The target was the Acb2/Tad1 hairpin domain-containing protein.

Target sequence (residues cited without a prefix): MENQHKKIKGYRDLSQQEINLMNKIKQHAEDTGKLLDEVFALRFDQDNDFITDNPNPDNITYDQVQESFRVLSIAKENLQQGYMWAVRSVALPETF

Starting antibody Fv (heavy chain H: and light chain L:, each numbered sequentially): VH: EVQLQQSGAELVRPGASVKLSCKASGYSLTDYKMHWVKQTPVHGLEWIGAIKLKNGNIVYNQKFKGKATLTADISSTTAYMELRSLTSEDSAVYFCISIYLATYEDYWGQGTTLTVSS VL: DIVMTQSPSSLAVSAGEKVTLSCKSSQSLSGPYMLPPPLAWYQQKPGLSPTLLIYWASRRYSGVPDRFTGSGSGTDFTLTITSVQAEDLAVYYCKQFFLRHTFGGGTKLEIK

A model of the two together, with the target as the first chain:
Amino acid sequence: MENQHKKIKGYRDLSQQEINLMNKIKQHAEDTGKLLDEVFALRFDQDNDFITDNPNPDNITYDQVQESFRVLSIAKENLQQGYMWAVRSVALPETF
Amino acid sequence: EVQLQQSGAELVRPGASVKLSCKASGYSLTDYKMHWVKQTPVHGLEWIGAIKLKNGNIVYNQKFKGKATLTADISSTTAYMELRSLTSEDSAVYFCISIYLATYEDYWGQGTTLTVSS
Amino acid sequence: DIVMTQSPSSLAVSAGEKVTLSCKSSQSLSGPYMLPPPLAWYQQKPGLSPTLLIYWASRRYSGVPDRFTGSGSGTDFTLTITSVQAEDLAVYYCKQFFLRHTFGGGTKLEIK
Repeated sequence: MENQHKKIKGYRDLSQQEINLMNKIKQHAEDTGKLLDEVFALRFDQDNDFITDNPNPDNITYDQVQESFRVLSIAKENLQQGYMWAVRSVALPETF
Repeated sequence: EVQLQQSGAELVRPGASVKLSCKASGYSLTDYKMHWVKQTPVHGLEWIGAIKLKNGNIVYNQKFKGKATLTADISSTTAYMELRSLTSEDSAVYFCISIYLATYEDYWGQGTTLTVSS
Repeated sequence: DIVMTQSPSSLAVSAGEKVTLSCKSSQSLSGPYMLPPPLAWYQQKPGLSPTLLIYWASRRYSGVPDRFTGSGSGTDFTLTITSVQAEDLAVYYCKQFFLRHTFGGGTKLEIK
């Protein structure tokens, strides 16, 4: 009786096990995002060190830091898409 | 479990200098930046600068360059801020903040009240 | 120097209402390659030290209730509280943290 009025058009009824798996995938995606933020924060700190009064960077060049930002952005996009497809593999919506 | 304990309130005369301290416990300061912030009713929160103990990097807000000097003693896990040529405009609450962005850690001391009066 | 401008300077709302606080920077805070902006939100309750709510514009700090949401990019950032509670009485500050940090002037939130 409960939740009968909460169906989303184009989506089939999900079992509790399927809902739990989708939530686990979403939690994994969140944890991955936090890990990418840690990598970003390291490179952000190094980037700031190049413009301080103390020129003692961690044996890394400015160009390497900029390349790290570029590839990190690519990684973020690909992982977001991967997690979207993983969630869809459980939800299996009835329409395109 | 990181805690920052700041030195006690100071009452000083104009023209003097004062050295405020901030002692960290719970883990090493070498991987963190220690920041300092001034709070007044008129200006709110103003960032003064930061020191990174690992490599000695110091960055100041240009407004406070020449007024504030940041140092640290790794062996005692204590950061210091010296304020020179004090005026009534330097009366404020001063906070130290331990920040480590990679693990999303941001810890504030309890604040030190500085009063500069004749 | 990057200037951070907060609005409104103060507001009063009833418990349970949704509020949106604005923070604008004088320069774009966009990270390179669409990476997150270096912007944080702080809450300062009366008589206490500030505490971190949001960092990287939208990441909620550990222990911060879900009703607090940060968003925005470029020069325009917001803190949204979806159901204000009595304990949310505070001054809220934004801060940009690219190299040299700058706080906004704060927004005082009063309940009822």

All structures and effects on binding described here were computed, and none was measured by experiment.

The first round tried L:Y33F, and predicted binding came out flat. The tyrosine in CDR-L1 had lain against F69, R70 and S73 on a target helix, and phenylalanine kept those contacts, suggesting that the hydroxyl contributed little. The starting design remained the parent sequence.

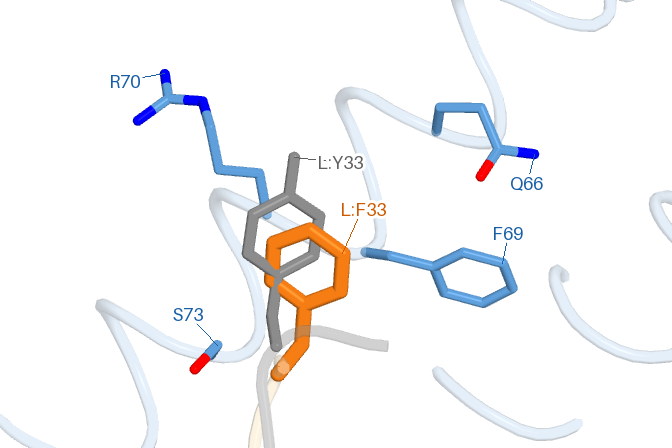
L:Y33F beside Q66, F69, R70 and S73, with the old side chain gray, the new one orange and target residues blue. Each close-up shows one of several predicted models, with close polar atoms joined by dashes; the text follows the consensus of the predictions, so the two can differ.

As I read the prediction, L:P32R in round two was a non-event for binding. This CDR-L1 proline had made no steady contact, whereas arginine formed a salt bridge with D47. An exposed ion pair often barely repays the cost of shedding water, and L:L35 also lost touch with F69. The change was not kept.

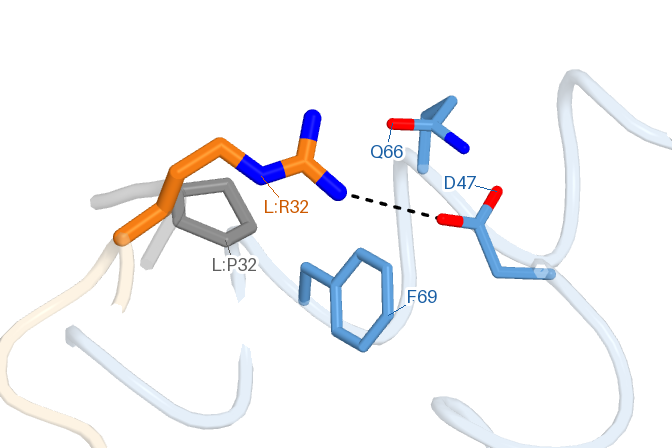
L:P32R with target residues D47, Q66 and F69.

The round three variant, H:K54R/H:L101I/L:Y33V, was expected to bind about as tightly as the parent sequence. In CDR-H2, H:R54 turned a glancing contact with D58 into a salt bridge, while in CDR-H3, H:I101 rested on D45 where leucine had rested on F44. L:V33 gave up the tyrosine's packing and only grazed F40 and S73. Gains and losses may have cancelled, and none of the three was retained.

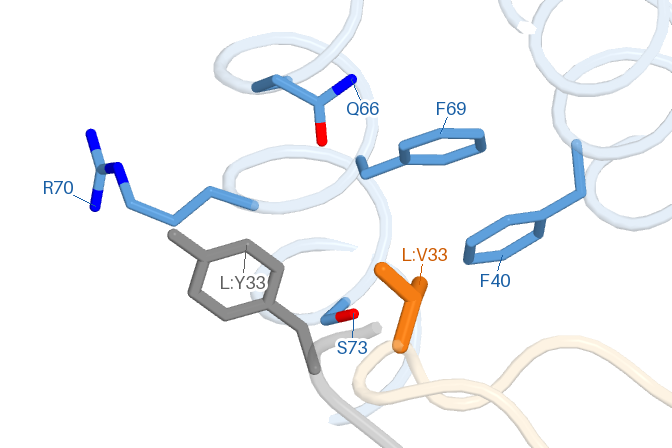
L:Y33V with target residues F40, Q66, F69, R70 and S73.

In round four, H:G56V made no difference to predicted engagement of the target. The CDR-H2 glycine had no lasting partner, and valine hydrogen-bonded to N54 in a target loop. That bond came from its backbone, so the added side chain apparently had little to do, and glycine stayed.

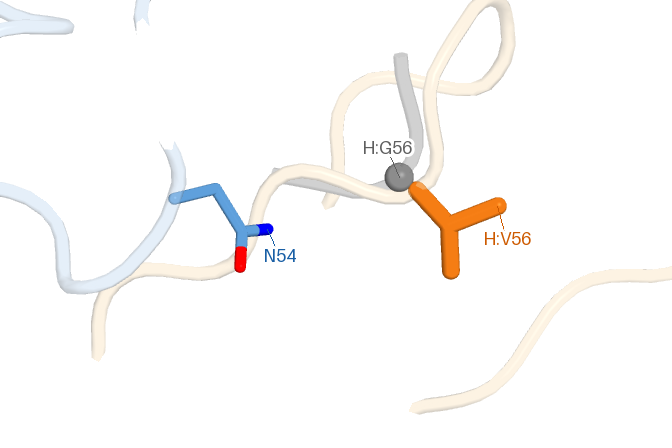
H:G56V next to target residue N54.

With L:P36L in round five, predicted affinity went up. Proline at this CDR-L1 position had touched only F40, while leucine covered both F40 and D37, about a helical turn apart. Its longer hydrophobic side chain probably buried more of that helix face. The heavy chain adjusted too: H:K33 and H:K52 lost their salt bridges to D45, which instead met H:Y100 and the backbone of H:L101, and H:A102 reached L42. This variant became the parent sequence.

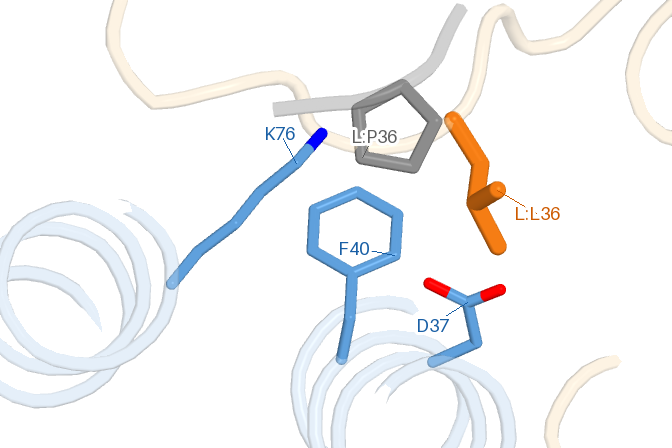
L:P36L with target residues D37, F40 and K76.

For L:R100S in round six, the computed call was unchanged binding. The CDR-L3 arginine had leaned on I51, and serine made no steady contact. The pose shifted, with H:K33 trading D49 for D45 and H:K54 releasing D58. The contact with I51 looked dispensable, but the change offered no advantage and was dropped.

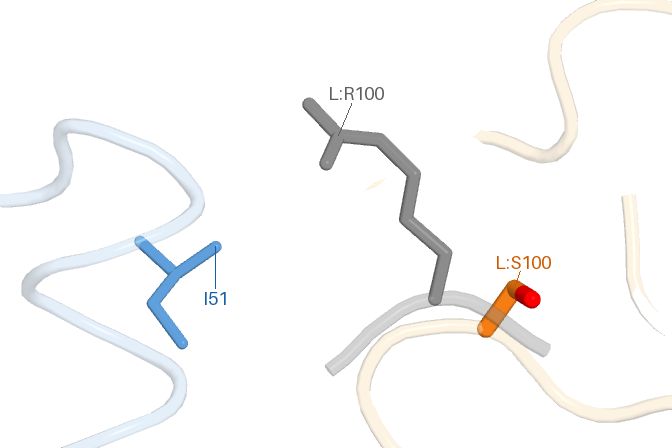
L:R100S near target residue I51.

Round seven brought L:P38K, which I read as a loss for predicted binding. The CDR-L1 proline had sat against F44, and lysine touched both F40 and F44. Despite that wider reach, it placed a charge at a hydrophobic patch and removed a constraint on the loop, either of which could have been costly. H:Y100 and H:L101 also let go of D45, although H:K65 gained a salt bridge to D53. Proline was retained.

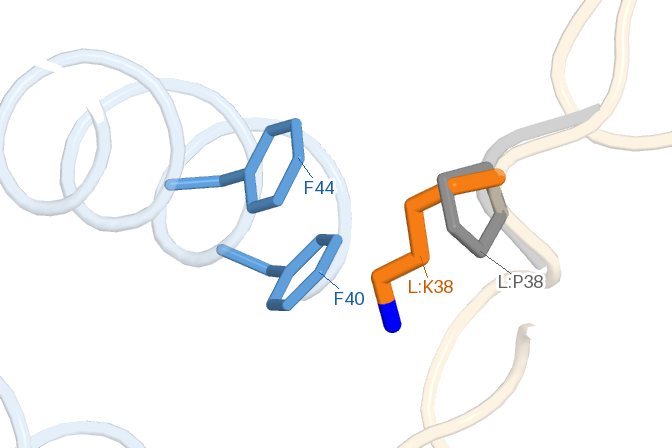
L:P38K with target residues F40 and F44.

One would have expected the L:F98Y variant of round eight to hold the target about as tightly as the parent sequence did. Either ring at this CDR-L3 position packed against F44, and the hydroxyl found no steady partner. The pose moved and the heavy-chain salt bridges reshuffled much as in round six, without net benefit, so phenylalanine stayed.

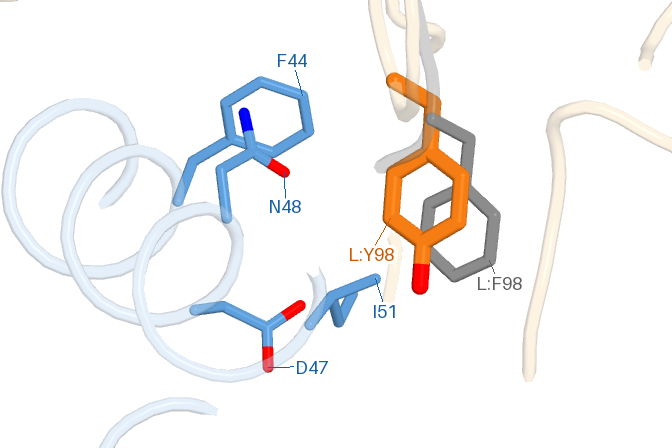
L:F98Y with target residues F44, D47, N48 and I51.

The modelled outcome of L:R59P in round nine was no change in engagement. The CDR-L2 arginine had both packed and formed a salt bridge with D37, and proline did neither. I took this to mean that the ion pair was worth little overall. The parent sequence stood.

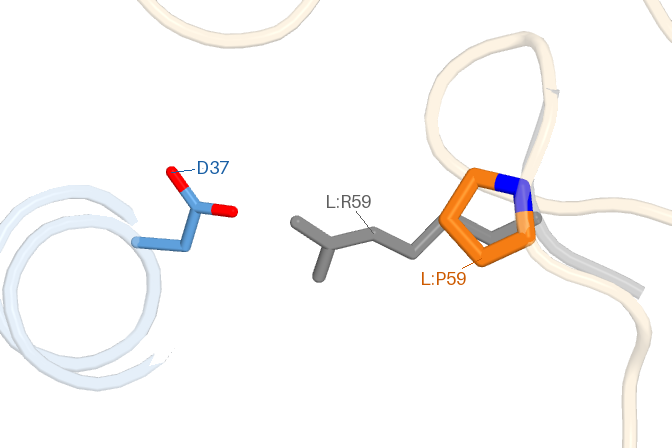
L:R59P near target residue D37.

Under H:K52L/L:L35F/L:R100L in round ten, computed affinity went down. H:L52 exchanged the lysine's salt bridge with D49 for packing on P57. L:F35 kept F40 and K76 but met L72 instead of S73, and L:L100 left I51 and merely brushed T52. CDR-H2 also lost hydrogen bonds to the backbone of D53 and N54, while gaining one to P55. Removing a positive charge from this acidic stretch was a plausible cause, though the combined changes could not be separated. All three were discarded.

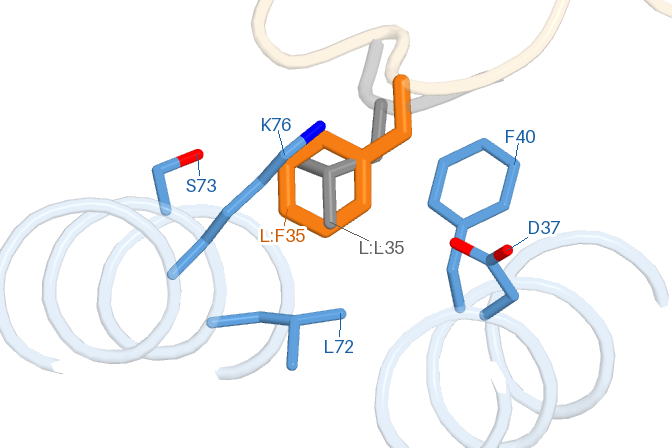
L:L35F with target residues D37, F40, L72, S73 and K76.

Round eleven tested L:R59N, and the prediction for binding was flat. Asparagine, shorter and uncharged, made no steady contact with D37. Even with the H:K54–D58 salt bridge and the H:L101–D45 hydrogen bond also gone, the result matched that of proline. Arginine stayed.

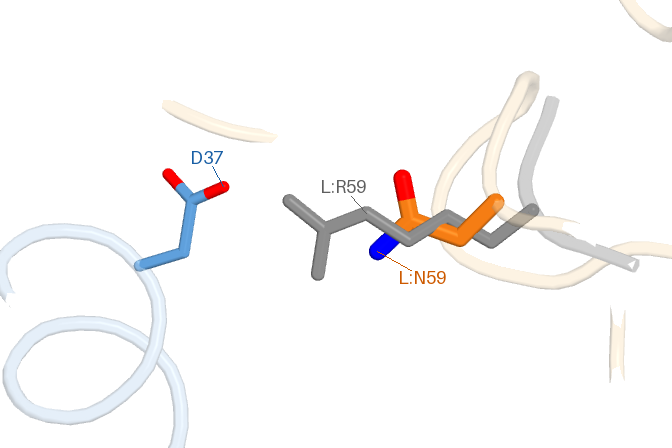
L:R59N near target residue D37.

To my eye, H:A102I in round twelve was a predicted gain for binding. Alanine in CDR-H3 had touched L42 alone, and isoleucine extended to E38 as well, probably filling space along the helix that a methyl group left open. H:K33 and H:K52 recovered their salt bridges to D45 as H:Y100 and H:L101 released it, so the benefit may not have been purely local. The change joined L:P36L in the parent sequence.

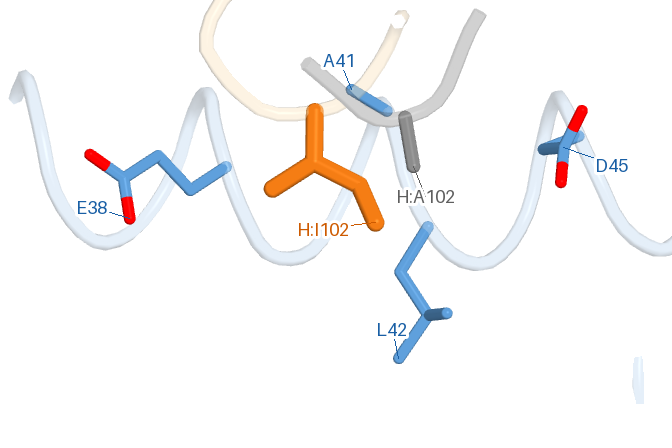
H:A102I with target residues E38, A41, L42 and D45.

In round thirteen, the L:M34Y variant was expected to bind much like the parent sequence. Methionine in CDR-L1 had packed against F40 and F44. Tyrosine kept both, added F69 and hydrogen-bonded to D47, a sensible fit for an aromatic patch with an acidic edge. However, the H:K33–D49 and L:Y33–S73 contacts disappeared, perhaps offsetting this, and the change was not adopted.

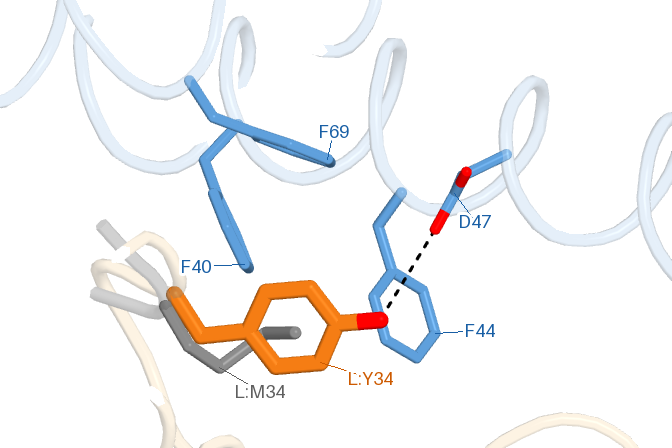
L:M34Y with target residues F40, F44, D47 and F69.

For L:M34Y/L:L35I/L:L99A in round fourteen, the computed outcome was improved engagement. L:Y34 again added F69 and D47 to the methionine's contacts, and L:I35 kept the leucine's contacts with F40, L72, S73 and K76. In CDR-L3, L:A99 shed its packing against N48 and I51 but preserved the backbone hydrogen bond to N48. CDR-H2 resettled, with H:N57 leaving T52 to bond with the P55 backbone, H:I58 bonding to N54 and H:V59 covering T52. Since tyrosine alone had been neutral, the gain seemed to need one or both of the other changes, though the contacts did not reveal which. All three entered the parent sequence.

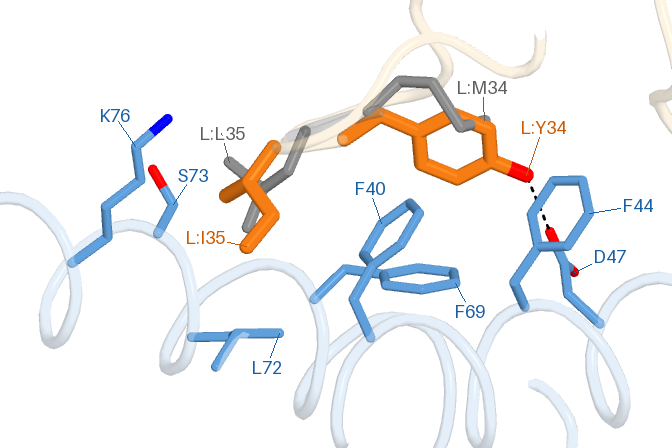
L:L35I and L:M34Y with target residues F40, F44, D47, F69, L72, S73 and K76.

Under L:R59G in round fifteen, predicted affinity held steady. Glycine abolished the salt bridge to D37, while elsewhere H:L101 picked up D45. As with proline and asparagine, losing the ion pair seemed to cost little, and the parent sequence was left alone.

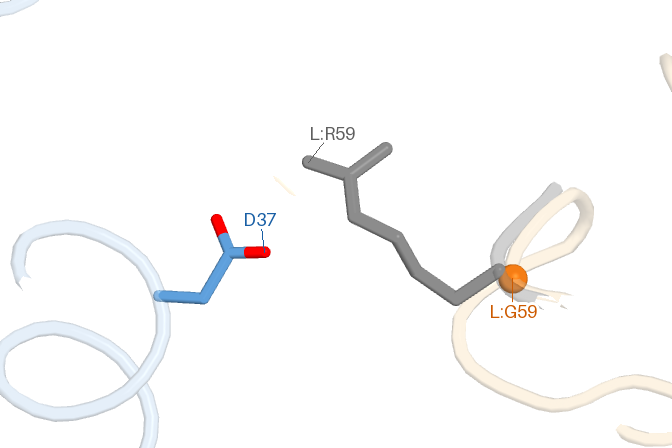
L:R59G near target residue D37.

The call on L:R100L in round sixteen was no shift in modelled binding. Arginine by then only skimmed I51 and T52, and leucine had no steady contact. In CDR-H3, H:L101 and H:I102 took over packing on F44 and A41 from H:Y104, and H:K52 lost D49. The change was not kept, and its neutrality hinted that the loss in round ten had come from the other changes.

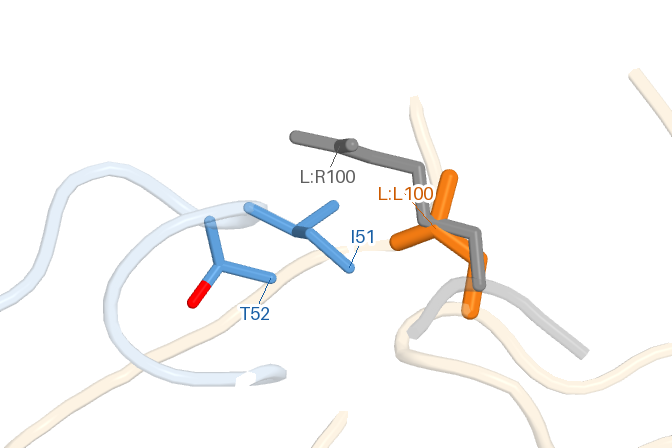
L:R100L near target residues I51 and T52.

The best design was therefore that of round fourteen, carrying H:A102I/L:M34Y/L:L35I/L:L36 in place of the starting residues, the last from L:P36L, together with L:L99A. It was predicted to bind far better than the starting design, although confidence in its modelled interface was only moderate.

Final sequence: VH: EVQLQQSGAELVRPGASVKLSCKASGYSLTDYKMHWVKQTPVHGLEWIGAIKLKNGNIVYNQKFKGKATLTADISSTTAYMELRSLTSEDSAVYFCISIYLITYEDYWGQGTTLTVSS VL: DIVMTQSPSSLAVSAGEKVTLSCKSSQSLSGPYYILPPLAWYQQKPGLSPTLLIYWASRRYSGVPDRFTGSGSGTDFTLTITSVQAEDLAVYYCKQFFARHTFGGGTKLEIK

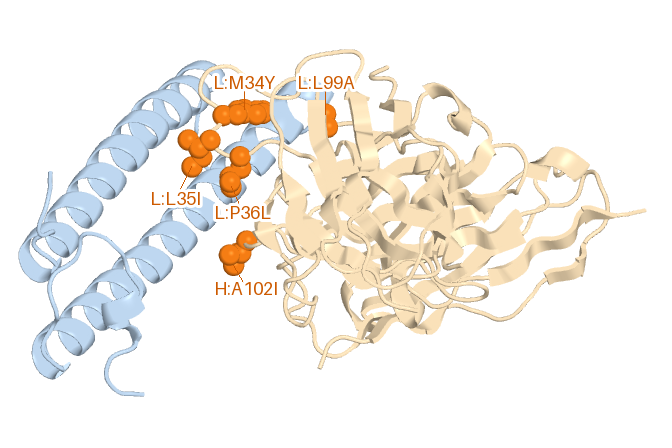
The whole final complex, with the target pale blue, the binder pale orange and side chains that differ from the start as orange spheres.

Overall, the predictions favored hydrophobic coverage of the helical face around F40 and F44. Aromatic residues at L:Y34, L:W56, L:F97, L:F98 and H:Y104, together with L:P38, gathered on that patch, and L:I35 extended it toward L72, S73 and K76. The clearest single gains came from larger aliphatic side chains, leucine at L:36 against D37 and F40 and isoleucine at H:102 against E38. The acidic edge was met by H:K33 and H:K52 at D45 and D49 and by hydrogen bonds from H:Y104 to D45 and L:Y34 to D47, while CDR-H2 held the N54–P55 loop.

The predictions gave no reward for an added salt bridge at L:32, and tolerated every replacement tried singly at L:59 and L:100. They argued against lysine in place of L:P38 beside the phenylalanines and, less certainly, against the combination of leucine at H:52 with phenylalanine at L:35.